# Notebook: a nanobody against the ribosomal silencing factor RsfS

The target is RsfS, a bacterial protein that binds the large ribosomal subunit and keeps it from joining the small one. The binder is a nanobody, and each replacement below is tried on the best design so far, called the parent.

Target sequence: MLKPVGIAKLVAKKAEDKKAQEIVILELKNLTFLTDYFVIVSGNSNVQVKAIANAIVEELKEKKVWLKHIEGYQEANWILLDCHEVIIHIFHKERREYYQIEELWGDAKKISY

Starting binder sequence: EVQLLESGGGLVQPGGSLRLSCAASGRIFNLIAMAWFRQAPGKERELVSEITHLGKTYYADSVKGRFTISRDNSKNTLYLQMNSLKPEDTAVYYCNAMVLRISSVEDYWGQGTLVTVSS

Modelled complex:
Amino acid sequence: MLKPVGIAKLVAKKAEDKKAQEIVILELKNLTFLTDYFVIVSGNSNVQVKAIANAIVEELKEKKVWLKHIEGYQEANWILLDCHEVIIHIFHKERREYYQIEELWGDAKKISY
Amino acid sequence: EVQLLESGGGLVQPGGSLRLSCAASGRIFNLIAMAWFRQAPGKERELVSEITHLGKTYYADSVKGRFTISRDNSKNTLYLQMNSLKPEDTAVYYCNAMVLRISSVEDYWGQGTLVTVSS
């Protein structure tokens, strides 16, 4: 079974393969008990946001990583994929810039992938 | 778990002004944005204005230049300054808070405050 940091890195790399931008892994495990990592990525269009999400979901299935919950898939302005210990945020770039959710976690360590 | 309490609604003549307030309490950490929505009789609820945790703002075209959204983070209070009010602004105004609950994005709503613009 992949460790949470391994899942986060796998997701970041798959997003990069799909040409996602502004790919960030935030380590939350010492800041909250609710999850270990956020992976935050951006797409240039709603079509690309869906494509990034689809590629990530397929990769998670191949690695037998359980996907508990999905939000926002239809509109694809902000897709949230809940893998329990890793939460994946796939933004249209305009929504990423507008909400800037990573700034809520300014003290979080950024993880290299 | 987030409670929102609106105040400041009332009856005002066309061209008048009102200031709405919304006090937020409860589990308000990770608040991404707060917003004002309104619902006129027989119409669907519509977004009026939004402000993010970093102070970015959005205004519906129908209120640009007349309404100003602001937030006092020290009091966890959202404001809507409404100037040059028109009869078309008559509605129940609702406060909304958008919160990131780690694995979900959740919306919380107040009970609403009535604004009536009439002679």
């Amino acid at each position: 079974m992949l460790k949470p940091v391994g899942i986060a890195k796998l997701v970041a790399k798959k997003a990069e393969d799909k040409k996602a931008q502004e790919i960030v892994i935030l380590e939350l495990k010492n800041l909250t008990f609710l999850t270990d990592y956020f992976v935050i990525v951006s797409g240039n269009s709603n079509v690309q946001v869906k494509a990034i999400a689809n590629a990530i979901v397929e990769e998670l299935k191949e690695k037998k990583v359980w996907l508990k919950h999905i939000e926002g898939y239809q509109e694809a302005n902000w897709i949230l994929l809940d893998c329990h210990e890793v939460i994946i945020h796939i933004f249209h770039k305009e929504r990423r810039e507008y909400y800037q959710i990573e700034e809520l976690w300014g003290d979080a360590k950024k993880i290299s992938y | 778990e987030v409670q929102l309490l609106e105040s400041g609604g009332g009856l005002v003549q066309p061209g008048g002004s009102l200031r709405l307030s919304c006090a937020a309490s409860g589990r308000i950490f990770n608040l991404i944005a707060m917003a004002w929505f309104r619902q006129a009789p027989g119409k669907e609820r519509e977004l009026v204005s939004e402000i993010t945790h970093l102070g970015k703002t959005y205004y519906a075209d129908s209120v640009k230049g007349r309404f100003t959204i602001s937030r006092d983070n020290s009091k966890n209070t959202l404001y809507l300054q409404m100037n040059s009010l028109k009869p078309e602004d008559t509605a129940v105004y609702y406060c909304n808070a958008m919160v990131l609950r780690i694995s979900s994005v959740e919306d919380y709503w107040g009970q609403g405050t009535l604004v009536t613009v009439s002679s």

Binder numbering runs sequentially along the chain shown. No experiment has checked what follows: the structures and the outcomes alike are computed predictions.

## The site

The target's surface combines a helical stretch, with Tyr98, Tyr99, Ile101, Glu103 and Leu104, and strands carrying Phe38, Lys68, Glu71, Trp78, Leu80 and Asp82. Loop residues, among them Leu34, Gln100 and Trp105, complete it. It is rich in aromatic rings, with charged groups among them.

In the starting model, the binder's CDR2 covers the helical stretch. Glu50 hydrogen-bonds to target Tyr98 and Tyr99, Thr52 lies against both, and His53 bonds to the backbone of Tyr99 and Gln100. From CDR1, Ile32 touches Trp78 and Tyr99. In CDR3, Met98 meets Tyr99, Leu100 meets His89 and Ile101, Ile102 meets Leu34, Thr35 and Trp105, and the backbone of Val105 bonds to Glu71.

## S104K

Mutant S104K; target binding is predicted to be preserved. Binder Ser104, in CDR3, only grazes target Glu71 and Leu80, and Lys104 does the same. The new positive charge forms no modelled salt bridge with Glu71, which probably explains why so large a change matters so little. The parent stays.

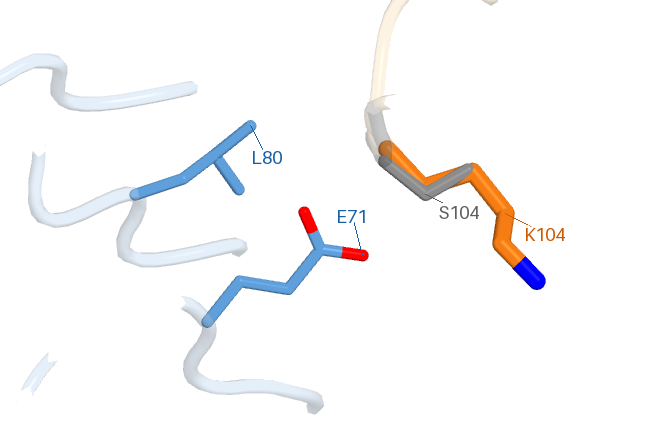
Close-up of S104K, with the old side chain gray, the new one orange and target residues Glu71 and Leu80 blue. In every panel, a dashed line is a polar contact in that particular model; the description keeps to bonds found in a majority of the models.

## E50Q

E50Q in the binder, compared with the parent, produces much looser predicted binding. Glu50, in CDR2, hydrogen-bonds to target Tyr98 and Tyr99. Gln50 is almost the same size but uncharged; it keeps the bond to Tyr98 and its contact there, and loses the one to Tyr99. The likely lesson is that the negative charge matters beside these two tyrosine hydroxyls. The parent stays.

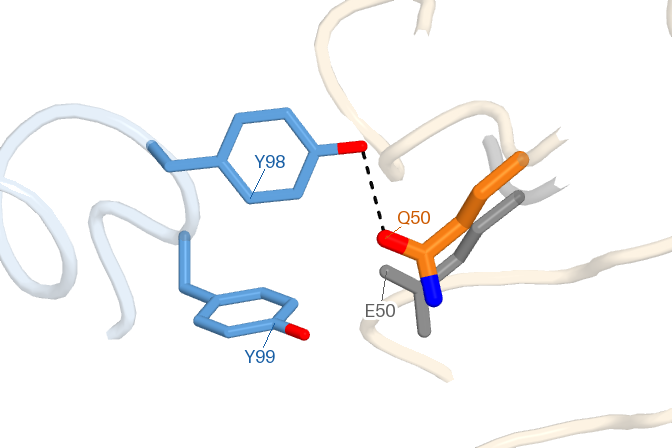
Close-up of E50Q beside target residues Tyr98 and Tyr99.

## L54I

Predicted affinity following L54I turns out unchanged. Leu54, in CDR2, rests on target Gln100 and Glu103; Ile54 keeps Gln100 but not Glu103. Nearby, binder Ile32 trades Tyr99 for Leu104. The two side chains are equally greasy and equal in size, so an even result is unsurprising. The parent stays.

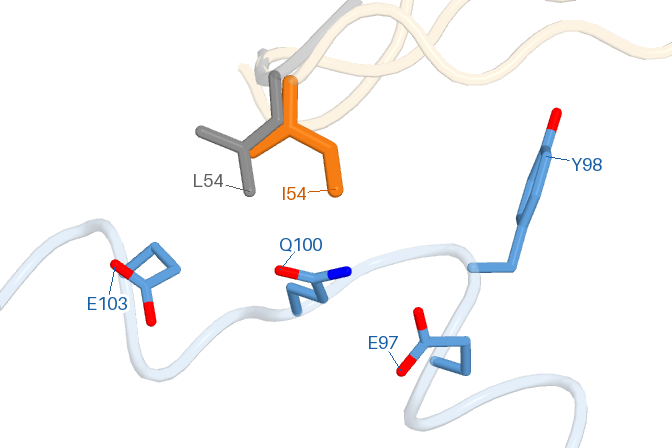
Close-up of L54I, with target residues Glu97, Tyr98, Gln100 and Glu103.

## N30G

The binder bearing N30G is predicted to stick to the target better than the parent. Asn30, in CDR1, lies at the fringe of the interface, near target Leu104 and Trp105 without settling on either. Gly30 has no side chain and remains close only to Leu104. Removing a polar group that found no partner beside two nonpolar residues may be the benefit. Binder Met98 also gains contact with Trp78. This design becomes the new parent.

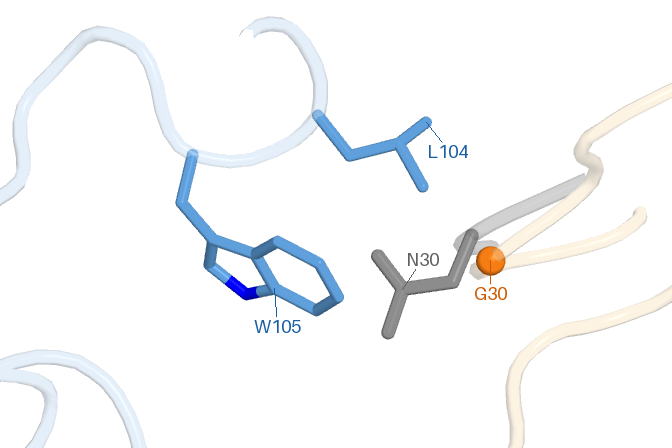
Close-up of N30G near target residues Leu104 and Trp105.

## L31F with E50D

Together, L31F and E50D appear strongly detrimental to predicted binding. Residue 31, in CDR1, is marginal before and after, near target Leu104. At position 50, Asp keeps the negative charge on a shorter side chain: its bond to Tyr98 survives, while the one to Tyr99 is gone. Thr52 also loses Tyr99, and Met98 loses Trp78. The shorter reach of Asp50 is a plausible cause, though the pair was not separated. The parent, with Gly30, stays.

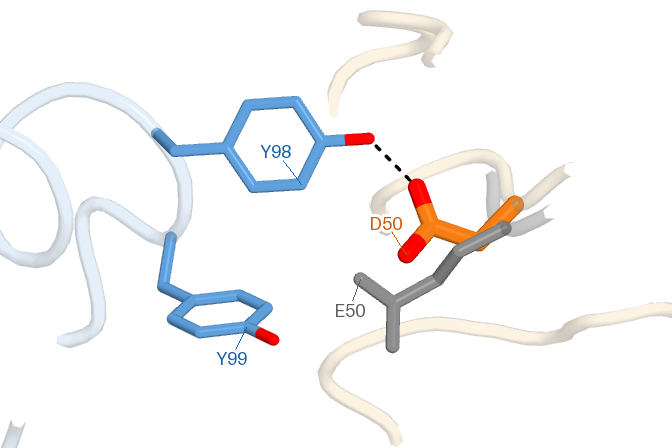
Close-up of E50D beside target residues Tyr98 and Tyr99.

## T57I with V105H

Change: T57I and V105H. Predicted effect on the binder's hold on the target: much looser. Thr57, in CDR2, is only near target Tyr98, and Ile57 has no steady contact. Val105, in CDR3, bonds to Glu71 through its backbone and rests on Trp78; His105 keeps both and adds Leu80. The local contacts therefore do not explain the drop. Elsewhere, His53 loses its bond to the backbone of Gln100 and its contact with Glu103. Neither replacement can be blamed alone, and the parent stays.

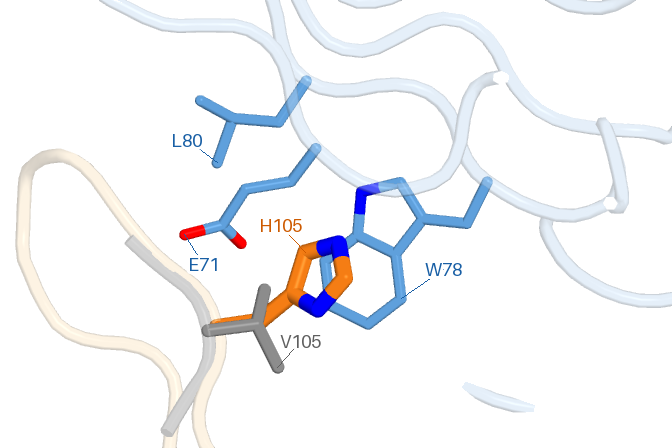
Close-up of V105H, with target residues Glu71, Trp78 and Leu80.

## I32V with S104L

Mutant I32V plus S104L; target binding is predicted to be diminished. In CDR1, Ile32 lies against target Trp78 and Tyr99, and the smaller Val32 keeps both and also reaches Ile101. In CDR3, Leu104 hovers near His69, Glu71 and Leu80 just as Ser104 did. The only listed loss is Met98's contact with Trp78, which hardly accounts for the result. The parent stays.

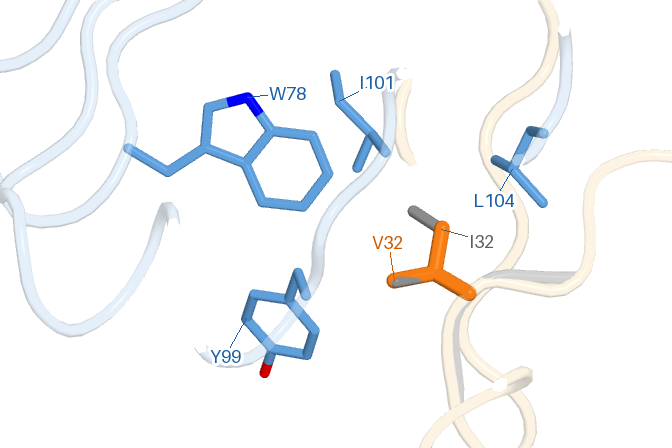
Close-up of I32V, with target residues Trp78, Tyr99, Ile101 and Leu104.

## T52D

T52D in the binder, compared with the parent, produces much looser predicted binding. Thr52, in CDR2, sits against the rings of target Tyr98 and Tyr99. The variant has no reliably modelled placement on the target, so no new contacts can be read. Asp is close to Thr in size but charged, and a charge is probably a poor substitute for Thr's methyl group against two aromatic rings. The parent stays.

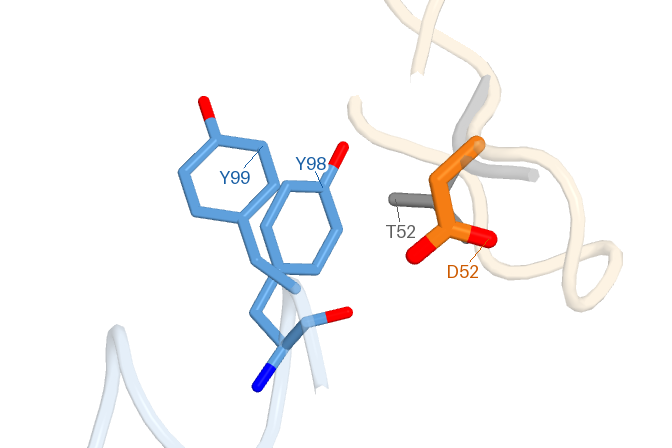
Close-up of T52D, the variant laid onto the earlier design's pose, with target residues Tyr98 and Tyr99.

## I32V with E50I

Predicted affinity following I32V and E50I turns out far lower. In the parent, Ile32 touches Trp78 and Tyr99 while Glu50 bonds to Tyr98 and Tyr99. Here the model cannot place the binder with confidence. Ile50 can neither carry a charge nor hydrogen-bond through its side chain, so both tyrosine bonds must go; that is the likelier cause, although I32V comes with it. The parent stays.

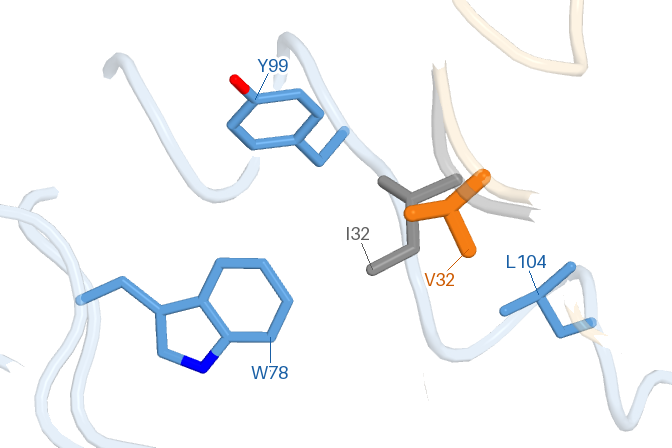
Close-up of I32V, the variant laid onto the earlier design's pose, with target residues Trp78, Tyr99 and Leu104.

## T52Y with S103G

The binder bearing T52Y and S103G is predicted to stick to the target far worse than the parent. Thr52 contacts Tyr98 and Tyr99; Ser103, in CDR3, contacts Asp82. Tyr52 is much bulkier than Thr, and Gly103 has no side chain to offer Asp82. No dependable pose emerges, so the contacts cannot say which replacement does the harm. Crowding at position 52 is one possibility. The parent stays.

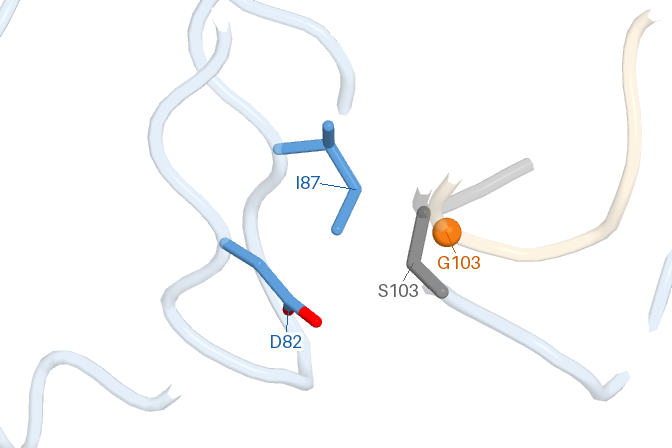
Close-up of S103G, the variant laid onto the earlier design's pose, with target residues Asp82 and Ile87.

## I28M with L100E

Together, I28M and L100E appear strongly detrimental to predicted binding. Ile28, in CDR1, has no steady target contact in the parent. Leu100, in CDR3, rests on Phe38, His89 and Trp105. Glu100 would bring a negative charge to this largely aromatic patch, with no positive partner provided by either replacement; that may be the cost. The variant's placement is unreliable, and the two changes are not separated. The parent stays.

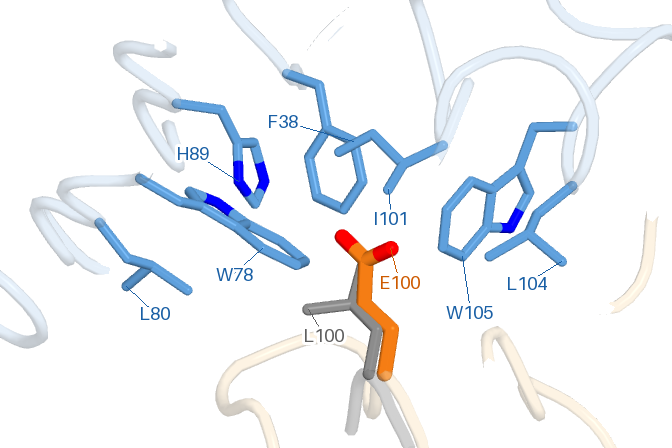
Close-up of L100E, the variant laid onto the earlier design's pose, with target residues Phe38, Trp78, Leu80, His89, Ile101, Leu104 and Trp105.

## M98S

Change: M98S. Predicted effect on the binder's hold on the target: much looser. Met98, in CDR3, lies against the aromatic rings of target Trp78 and Tyr99. Ser98 is small and polar, and makes no steady contact with the target. Some neighbors find new contacts, including Phe29 on Trp105, but they do not make up the loss. The missing nonpolar bulk is the probable reason. The parent stays.

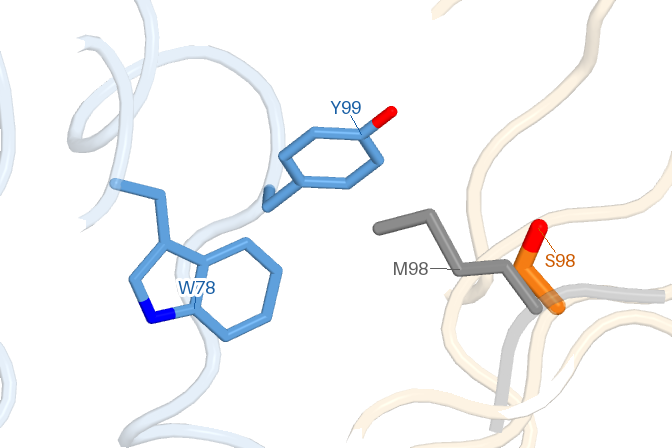
Close-up of M98S, with target residues Trp78 and Tyr99.

## G30D with V105A

Mutant G30D plus V105A; target binding is predicted to be strongly diminished. Asp30 stays at the margin near Leu104, as Gly30 did, but adds a charge beside that nonpolar residue. Ala105 keeps the backbone bond to Glu71 and loses Val105's contact with Trp78. Ile32 also leaves Tyr99, and Met98 leaves Trp78. The smaller side chain at 105 and the charge at 30 may both contribute; their shares are unknown. The parent stays.

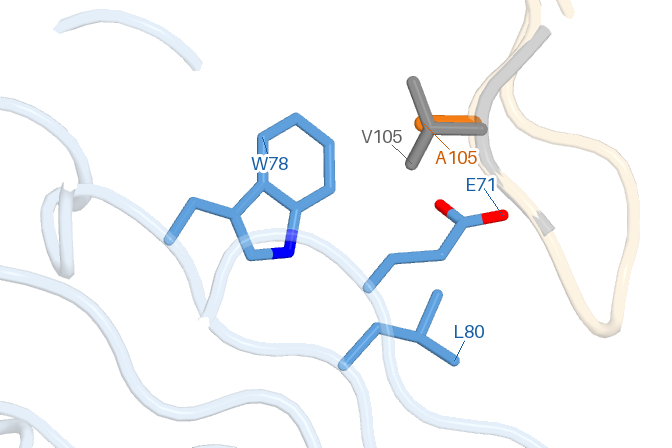
Close-up of V105A, with target residues Glu71, Trp78 and Leu80.

## E50Y

E50Y in the binder, compared with the parent, produces much looser predicted binding. Glu50's paired bonds to target Tyr98 and Tyr99 are replaced by a large, uncharged aromatic side chain, and the model no longer finds a trustworthy placement. Tyr50 can still hydrogen-bond in principle, so the lost charge and the added bulk are the likelier problems. The parent stays.

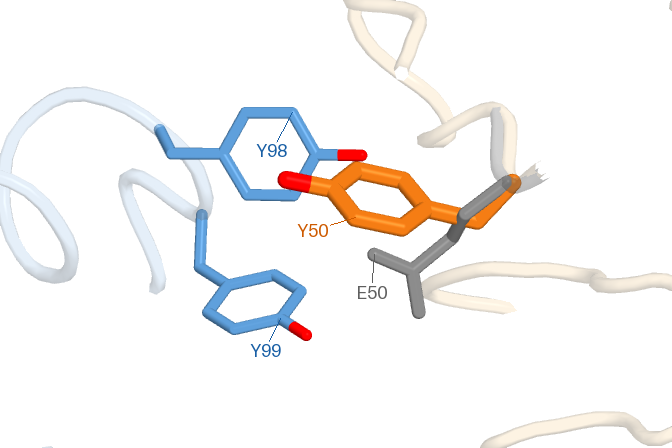
Close-up of E50Y, the variant laid onto the earlier design's pose, with target residues Tyr98 and Tyr99.

## G30N with T52S

Predicted affinity following G30N and T52S turns out lower. Asn30 now lies on target Leu104, yet this extra contact brings no net gain. Ser52 keeps Tyr98 but loses Tyr99, consistent with the loss of Thr's methyl group. Glu50 also gives up its bond to Tyr98, and His53 its bond to the backbone of Gln100. The pair leaves the blame shared, and the parent stays.

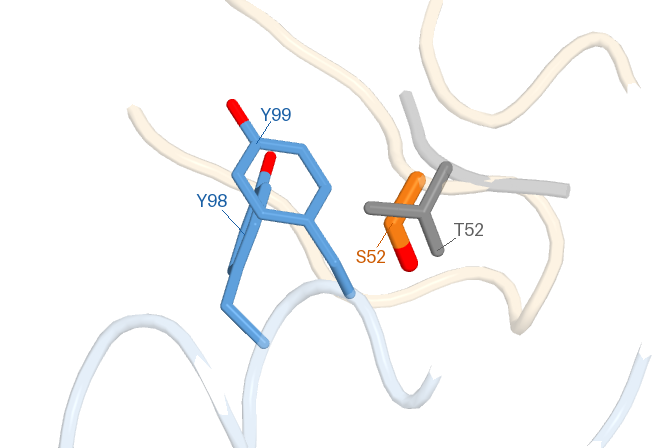
Close-up of T52S, with target residues Tyr98 and Tyr99.

## L31I

The binder bearing L31I is predicted to stick to the target as well as the parent. Leu31 and Ile31 both stay at the edge, near target Leu104, and are alike in size and greasiness. The model does shift elsewhere: Glu50 loses its bond to Tyr99 and Met98 leaves Trp78, while Ile32 gains Ile101 and Leu104. These exchanges do not by themselves explain the even result. The parent stays.

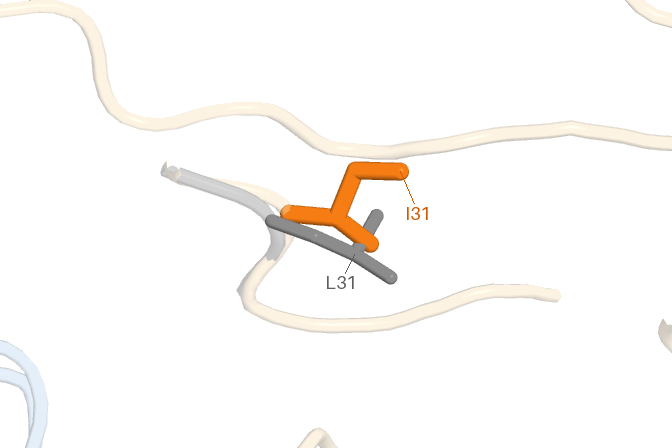
Close-up of L31I, with no target residue close enough to be drawn.

## I51T with L54I

Together, I51T and L54I appear inconsequential for predicted binding. Residue 51, in CDR2, has no steady target contact as Ile or as Thr. Ile54 keeps both of Leu54's contacts, Gln100 and Glu103. Lys56 loses hydrogen bonds to Gln100 and the backbone of Glu97, while Leu100 gains Trp78 and Ile101. The like-for-like swap at 54 again seems tolerated. The parent stays.

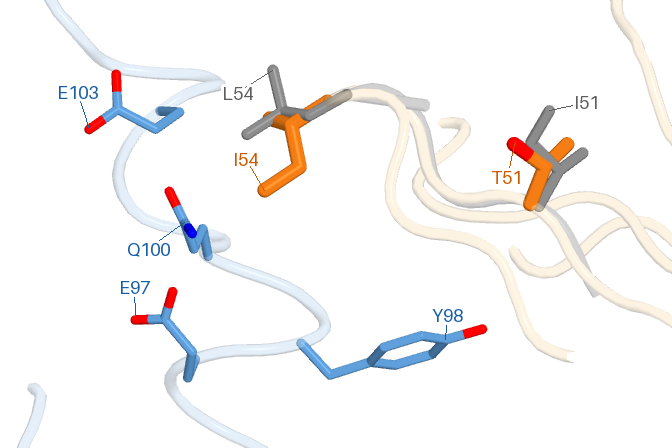
Close-up of L54I and I51T, with target residues Glu97, Tyr98, Gln100 and Glu103.

## G30L with Y58H

Change: G30L and Y58H. Predicted effect on the binder's hold on the target: much looser. Leu30 gains real contact with target Leu104 and Trp105, and His58, in CDR2, stays as peripheral to Tyr98 as Tyr58 was. Yet Glu50 loses its bond to Tyr99 and Leu100 loses Trp105. The added nonpolar contact evidently does not compensate, but the contacts do not show which replacement is responsible. The parent stays.

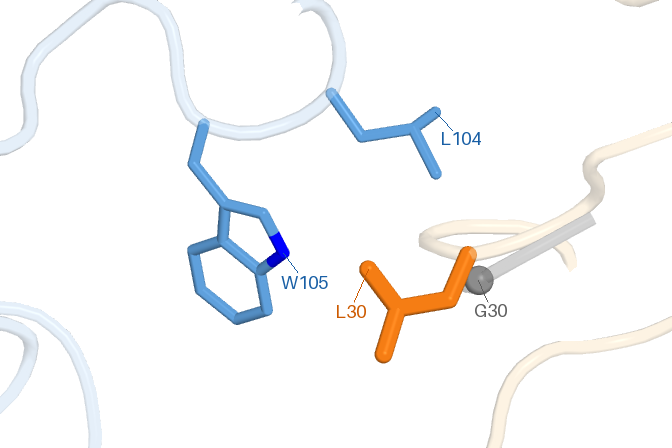
Close-up of G30L, with target residues Leu104 and Trp105.

## L100D with S103R

Mutant L100D plus S103R; target binding is predicted to be enhanced. Leu100's contacts with Phe38, His89 and Trp105 give way to an Asp100 that hydrogen-bonds to Trp105 and rests on it. Ser103 touched only Asp82; Arg103 forms a salt bridge with Asp82, hydrogen-bonds to His84, contacts Ile87 and bonds to His69 through its backbone. Its positive charge does sit near target Lys68, an unfavorable pairing. The opposite charge at Asp82 is the plainest likely source of the gain, but the two replacements arrive together. This design becomes the new parent.

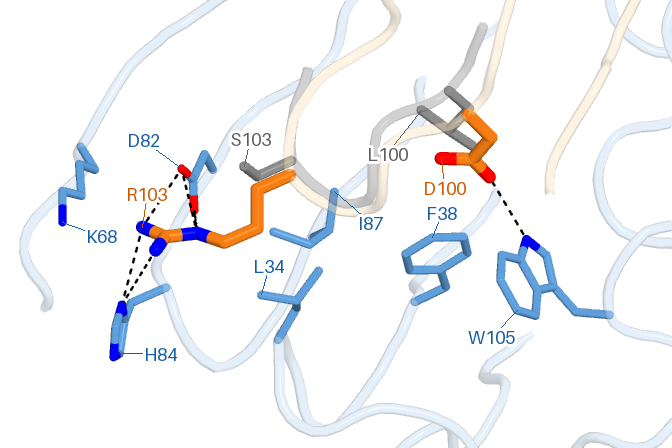
Close-up of S103R and L100D, with target residues Leu34, Phe38, Lys68, Asp82, His84, Ile87 and Trp105.

## The final design

The best design overall carries N30G, L100D and S103R, and is predicted to bind far better than the starting binder.

Final binder sequence: EVQLLESGGGLVQPGGSLRLSCAASGRIFGLIAMAWFRQAPGKERELVSEITHLGKTYYADSVKGRFTISRDNSKNTLYLQMNSLKPEDTAVYYCNAMVDRIRSVEDYWGQGTLVTVSS

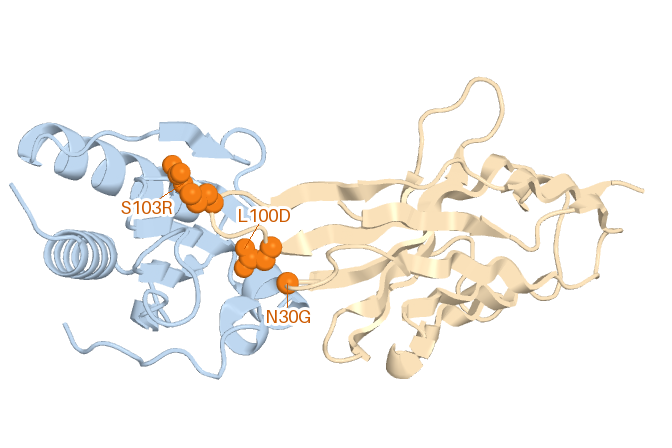
The whole final complex, target pale blue and binder pale orange, with the side chains that differ from the start as orange spheres.

## What this target wants from a binder

The predictions favor a binder that treats target Tyr98 and Tyr99 as the anchor. Position 50 calls for Glu: Gln and Tyr each fail alone, and Asp and Ile fail in company, so both the charge and the length seem to count. Position 52 suits a small side chain with a methyl group. Asp there is strongly disfavored by itself, while Tyr and Ser appear only in losing pairs.

Position 98 wants nonpolar bulk against Trp78 and Tyr99, as the isolated loss with Ser suggests. Position 105 is best left as Val, though His and Ala were tested only alongside other changes. Ile32 also contacts the aromatic patch; Val there belongs to two losing pairs, so its own effect is open.

Near Asp82, the predictions favor a long, positive side chain at 103, paired with Asp at 100. Glu at 100 fared badly beside I28M and without Arg103, so an acid at 100 should not be presumed useful by itself.

At the rim, Gly at 30 beats Asn in a direct comparison, and Asp, Asn and Leu all come in losing pairs later. Leu and Ile are interchangeable at 54 and, in the one direct test, at 31. Position 104 tolerates Lys but gains nothing from it. What to avoid, then, is disturbing Glu50, putting a charge at 52, stripping bulk from 98, or filling position 30 merely to add contact.